Mutations in a nanobody designed against a Hyphomicrobiales multicopper oxidase domain-containing protein

The nanobody covered a surface of strands and adjoining loops on its target, a multicopper oxidase domain-containing protein from Hyphomicrobiales. This surface was rich in methionine and glycine, interspersed with polar side chains. All structures and outcomes below came from computed predictions rather than from measurement.

Target sequence: MRSGGGAIAKISDQGEMQPALDLALEARLKSLTIFPEIAVSRTEMVMLTGGGADYQWGLNGKSSMHDVLFTVREGERYEVMFHNMTGMAHPMHLHGHYFKVVGIGGRRLDGAVRDTILVPVNEMVTIQFDANNPGTWAFHCHHIYHMNSGMMGAIAYASAA

Starting nanobody: EVQLVESGGGLVQTGGSLRLSCTASGSTFGGNAAGWYRQVPGTQYELVAGIAKGDATSYEDSVKGRFTISRDNAKNTLYLQMNSLKPEDTGMYYCAGRLGGPGGSSWGQGTQVTVSS

The two are predicted to dock like this:
């Protein structure tokens, strides 16, 4: 169901969680990426909200590419803590970057490097990424209906001044 | 029907303490994820502290070590203990959380915290 070619970004951009080919590609992505331990410049928190009667979804009360979740500086390491305050799990996807899963709940992990992570109901999931690709990038739920109904925001790079 | 009501805000001098409470009615917090947000007028909301399943907590860097989020599920109440308050902590503080029943997040009306020099 997922298509290949170009391959990592294209598969991610086509959006649906699908069978074994995607998993093999995910494993290859992990094996190709070196993610050293370095100091974190800042920890950002992202609360997943929504799913009520109005079918409105959000990240920290923000709902589009025009909403900046946080700003980063090139060359720094960032940590993001997701808190899922909704009634369902959400696969969260970051454009333009890979991240390592470093925690679930209060437990630290030396987890896989990927661009998408499932955040279970009521759970905290912690990731780290390097700000190594200047631009403005989407951060959103990979479930298309949730994204289109507001579970989306942007990561922006600070200008050089 | 389902409501979150914050209380405990007020005027306090720099270095002082306040304890905010958020009580749910019409439903329960349970072990669901919840958090405290704050807003200075004219700015975006800032998530201050979060609590998740298993009572895992996280804090915004500027409040770490000074603020403590906690909850008492028997009293259906979420707390934010704020110590060593600074003028930059001034703002409207909101409780948010998933309450029991059909999924979805609820928000309170806010309680004002004002820290004077």

Each variant was compared with its parent, the best design at that point.

1. The binder bearing Gly35Ser + Lys53Leu + Thr57Asn was predicted to engage the target far less tightly than the starting design did. In CDR2, Lys53 had formed a salt bridge with target Glu123 and a backbone hydrogen bond with target Asn122, whereas Gly35 (CDR1) and Thr57 (CDR2) had only grazed the surface. The variant could not be placed reliably. Loss of the lysine was a plausible cause, but the mutations were not separated.

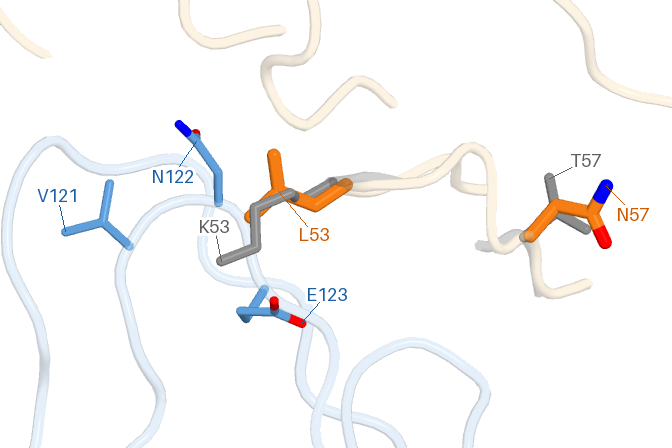
Lys53Leu and Thr57Asn with target Val121, Asn122 and Glu123, showing old side chains in gray, new ones in orange and target residues in blue. Dashes in these pictures mark polar contacts in a single prediction; some don't hold up in repeat predictions, and the text doesn't count them.

2. The Ser105Ala change in CDR3 seemed to hurt predicted binding severely. The serine had hydrogen-bonded to the backbone of target Gly50 and Met85, and no dependable complex emerged with alanine. Since alanine lacks only the hydroxyl, that group probably helped anchor CDR3 in this parent.

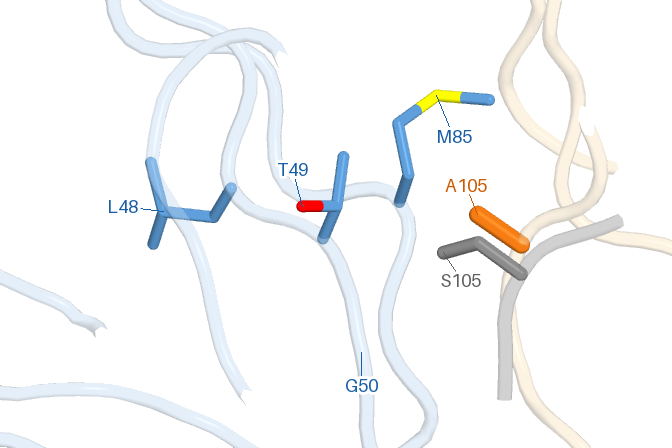
Ser105Ala with target Leu48, Thr49, Gly50 and Met85.

3. Modelled binding after Ala33Thr + Tyr59Glu + Pro102Gln was improved, and this variant became the parent. In CDR1, Ala33 had rested against target Met85 and Asn122. Thr33 kept the Met85 contact and a main-chain bond to Asn122, reached target Met47 and Asn84, and added hydrogen bonds to the backbone of Asn84 and Asn122. Binder Ser105 also settled against Met85. Position 59 (CDR2) still only brushed target Met45, and position 102 (CDR3) made no lasting contact, so threonine was the likeliest contributor, although it was not tested alone.

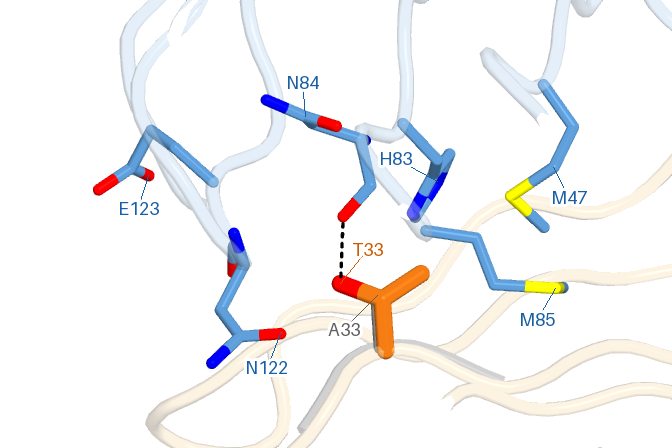
Ala33Thr with target Met47, Asn84, Met85 and Asn122.

4. The binder bearing Ala52Ser was predicted to engage the target more tightly than the parent did, and the mutation was carried forward. In CDR2, Ala52 had lain against target Glu123. Serine kept that contact, met target Met124 and hydrogen-bonded to target His83, while binder Lys53 gained packing against Glu123. These gains apparently outweighed the loss of packing by framework Tyr37 and of the bond from Ser105 to target Gly50.

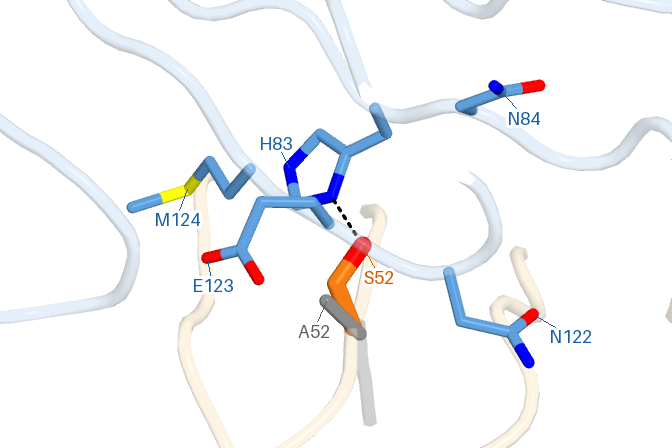
Ala52Ser with target His83, Glu123 and Met124.

5. The Ser52Tyr + Arg98Gln + Gly104Ser change seemed to weaken computed binding greatly, leaving no credible binding mode. Tyrosine may have been too large for the serine's place beside target His83. In CDR3, glutamine may have lacked the reach of Arg98, which had stretched along target Met85, Thr86 and Gly87 and bonded to the Thr86 backbone. Gly104 had made only glancing contact. No single mutation could be blamed.

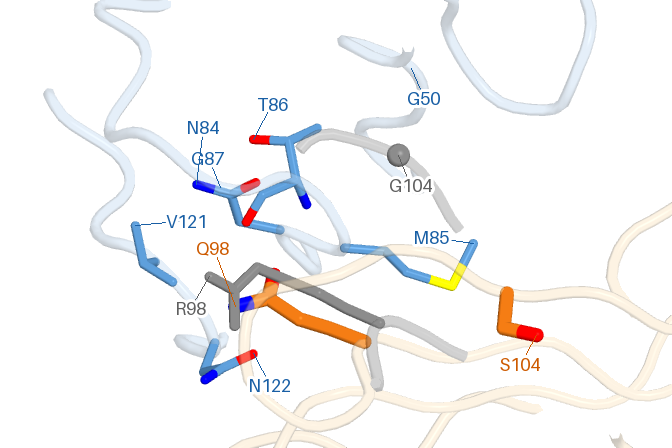
Arg98Gln and Gly104Ser, overlaid on the parent's pose, with target Gly50, Met85, Thr86 and Gly87.

6. The binder bearing Lys53Tyr was expected to hold the target far less tightly than the parent did. Lysine had packed against target Asn122 and Glu123 and paired with the latter's negative charge. With tyrosine the binder's position was uncertain, suggesting that a neutral ring could not replace a flexible, positive side chain.

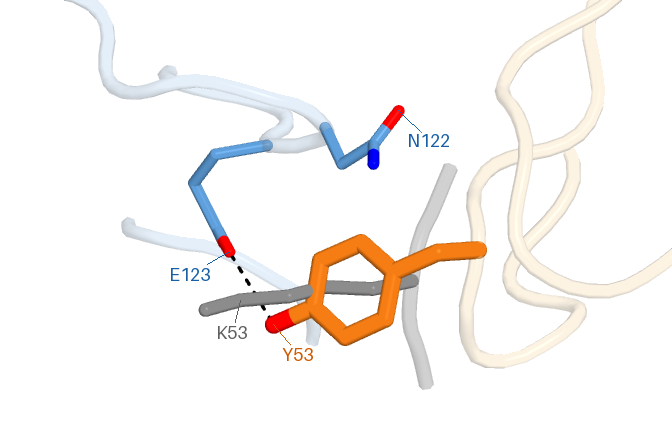
Lys53Tyr with target Asn122 and Glu123.

7. Predicted binding after Gly50Phe in CDR2 was sharply reduced. The binder's glycine had lightly touched target Met45, Met47 and His83, and the variant gave no trustworthy complex. Although methionines often pack well with aromatic rings, there was probably no room for one here.

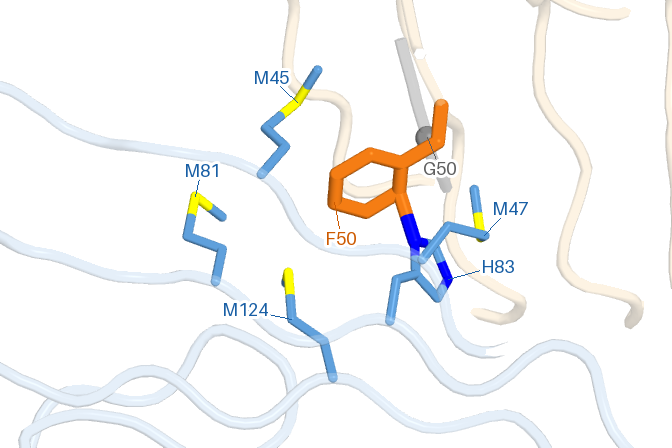
Binder Gly50Phe with target Met45, Met47, Met81, His83 and Met124.

8. The Thr33Phe change seemed to hurt modelled binding badly, and no settled pose was found. Threonine had nestled among target Met47, His83, Asn84 and Met85. Phenylalanine removed the hydrogen-bonding hydroxyl and presumably overfilled the site.

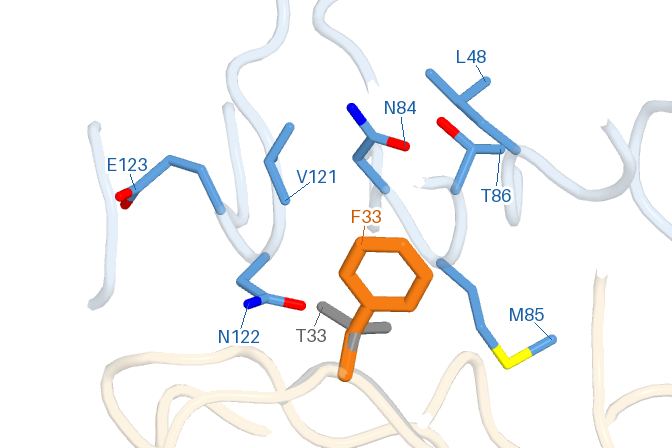
Thr33Phe, overlaid on the parent's pose, with target Asn84, Met85, Thr86 and Asn122.

9. Computed binding after binder Gly50Pro was greatly reduced. Proline packed against target Met45, His83 and Met124, where glycine had made little contact. Despite some gains elsewhere, Ser52 lost its bond to target His83 and its contact with Glu123, and Thr33 parted from target Met47. Filling this space appeared to displace more valuable neighbours.

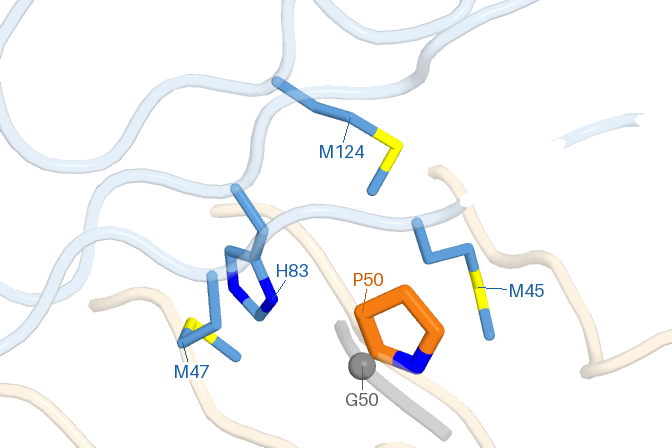
Binder Gly50Pro with target Met45, Met47, His83 and Met124.

10. The binder bearing Gly100Ala was predicted to engage the target more tightly than the parent did, and it became the new parent. Neither residue at this CDR3 position touched the target consistently, but binder Arg98 gained a hydrogen bond to the backbone of target Met85. Alanine restricts the backbone more than glycine does and may have steadied the loop.

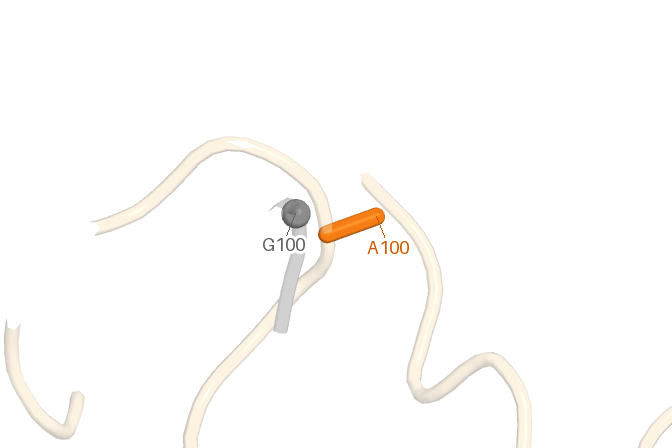
Gly100Ala, with no target residue near enough to be drawn.

11. The Thr33Trp + Ala34Tyr + Ser58Val change seemed to damage predicted binding heavily, and the complex could not be modelled with confidence. Large rings replaced the closely fitted Thr33 and its CDR1 neighbour Ala34, which had only skimmed target Met47 and Met85. In CDR2, valine removed the Ser58 hydroxyl, a hydrogen-bond partner of target His83. Crowding, lost bonds or both could have been responsible.

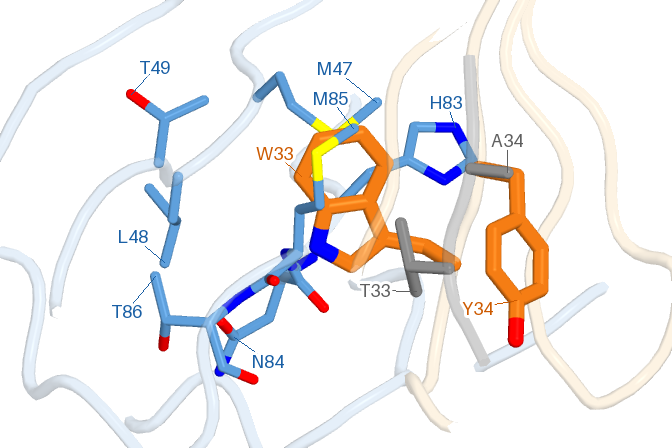
Thr33Trp and Ala34Tyr, overlaid on the parent's pose, with target Met47, His83, Asn84 and Met85.

12. Modelled binding after Thr33Val was much reduced. Valine, nearly the same shape as threonine, still lay against target Met47, Asn84 and Met85, but the hydrogen bonds to Asn84 and Asn122 disappeared. This pointed to the hydroxyl's importance, since a methyl in its place would leave the target's polar backbone groups covered but unpaired.

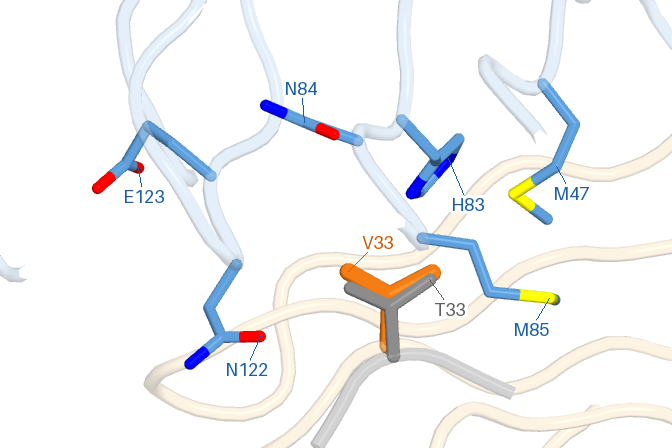
Thr33Val with target Met47, Asn84, Met85 and Asn122.

13. The binder bearing Ser105Arg was predicted to engage the target far more weakly than the parent did. Serine had sat against target Met85, and the variant found no reliable orientation. A long, charged side chain was probably hard to accommodate there.

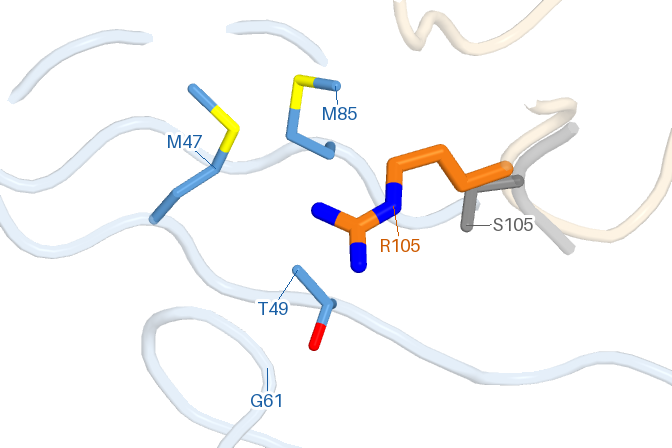
Ser105Arg with target Met47, Thr49, Gly61 and Met85.

14. The Gly103Arg change in CDR3 seemed to do little to predicted binding and was not kept. Both residues merely brushed the target loop from Gly50 to Gly52, with arginine also grazing target Tyr55. The added bulk probably remained largely in solvent.

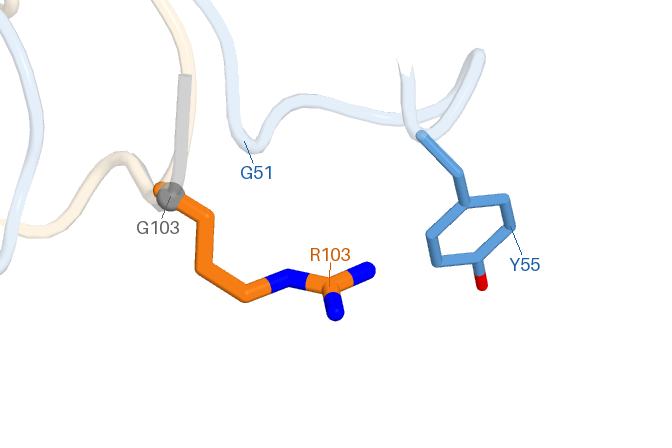
Gly103Arg with target Gly51 and Tyr55.

15. Computed binding after the reversion Ser52Ala was strongly reduced. Alanine retained contact with target Glu123 but lost the bond to His83 and the packing against Met124. Binder Thr33 also left target His83, and Arg98 lost its bond to target Met85. Together with variant 4, this suggested that the serine hydroxyl helped seat the surrounding interface.

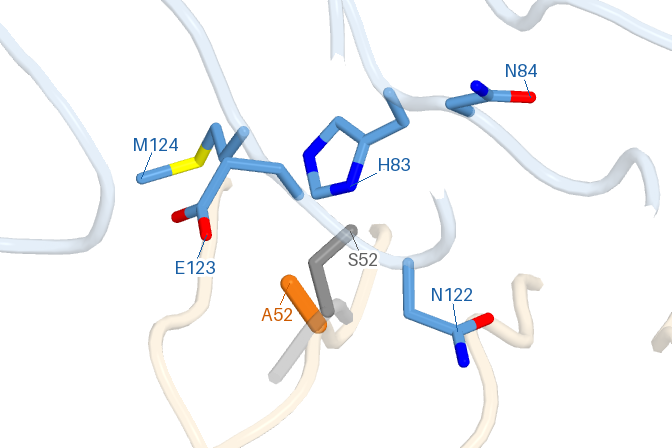
Ser52Ala with target His83, Glu123 and Met124.

16. The binder bearing Thr33Tyr was expected to bind far less tightly than the parent did, and its placement was unresolved. Tyrosine has a hydroxyl, but carries it beyond a bulky ring, presumably too far out to reproduce threonine's bonds to the backbone of target Asn84 and Asn122.

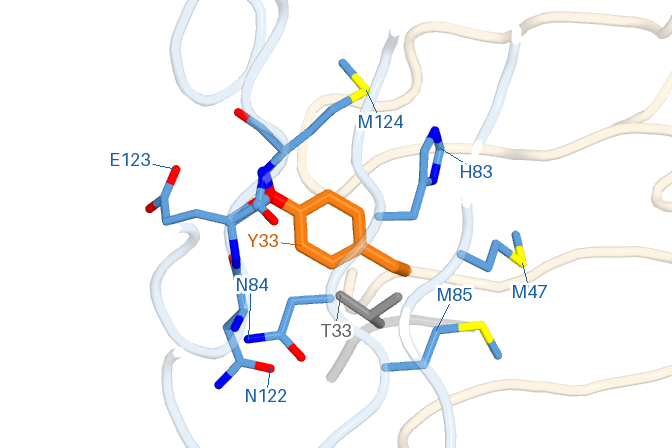
Thr33Tyr with target Met47, His83, Asn84, Met85 and Asn122.

17. The Ser58Glu change seemed to hurt modelled binding greatly. Glutamate kept the serine's contact with target Met81 but lost that with Met45 and the bond to His83. Binder Ser52 also lost its His83 bond, and Thr33 left target Met47, although Ser105 regained a bond to target Met85. The longer, charged side chain may have pushed CDR2 out of position.

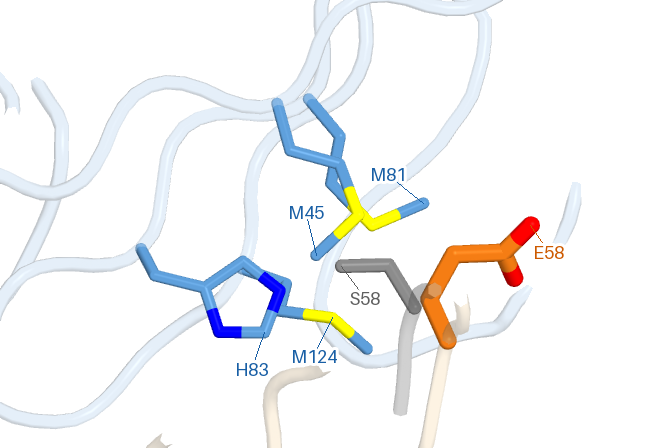
Ser58Glu with target Met45, Met81, His83 and Met124.

The best design was variant 10, carrying Ala33Thr + Ala52Ser + Tyr59Glu + Gly100Ala + Pro102Gln. Its interface was modelled with confidence, and its predicted binding was far better than that of the starting design.

Final nanobody: EVQLVESGGGLVQTGGSLRLSCTASGSTFGGNTAGWYRQVPGTQYELVAGISKGDATSEEDSVKGRFTISRDNAKNTLYLQMNSLKPEDTGMYYCAGRLAGQGGSSWGQGTQVTVSS

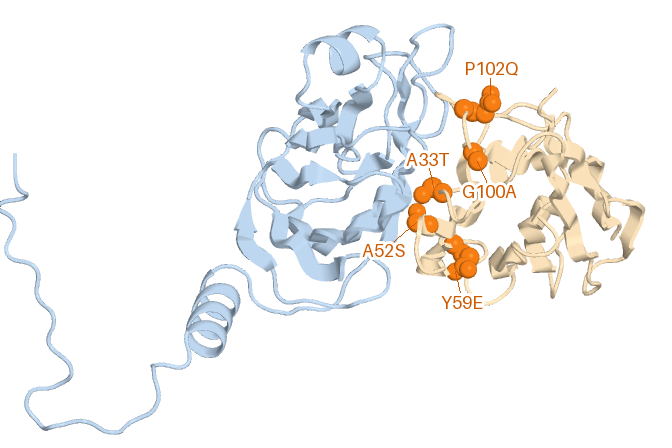
The final complex, with the target in pale blue, the binder in pale orange and side chains that differ from the start as orange spheres.

Overall, the predictions favored small hydroxyl-bearing side chains that satisfied polar groups among the target's methionines: Thr33 against the backbone of target Asn84 and Asn122, and Ser52 and Ser58 against target His83. They also favored a flexible, positive Lys53 beside target Asn122 and Glu123, and serine at 105 beside target Met85, although the former's salt bridge and the latter's hydrogen bonds were absent from the final model. Arg98 ran along target Met85 to Gly87, and framework Leu47 covered target Met45 and Met47, but neither was tested alone. Glycine was preferred at binder position 50 and alanine at 100, while position 103 tolerated arginine. The predictions disfavored aromatic rings at binder positions 33, 50 and 53, proline at 50, long charged side chains at 58 and 105, and removal of the hydroxyl at 33, 52 or 105.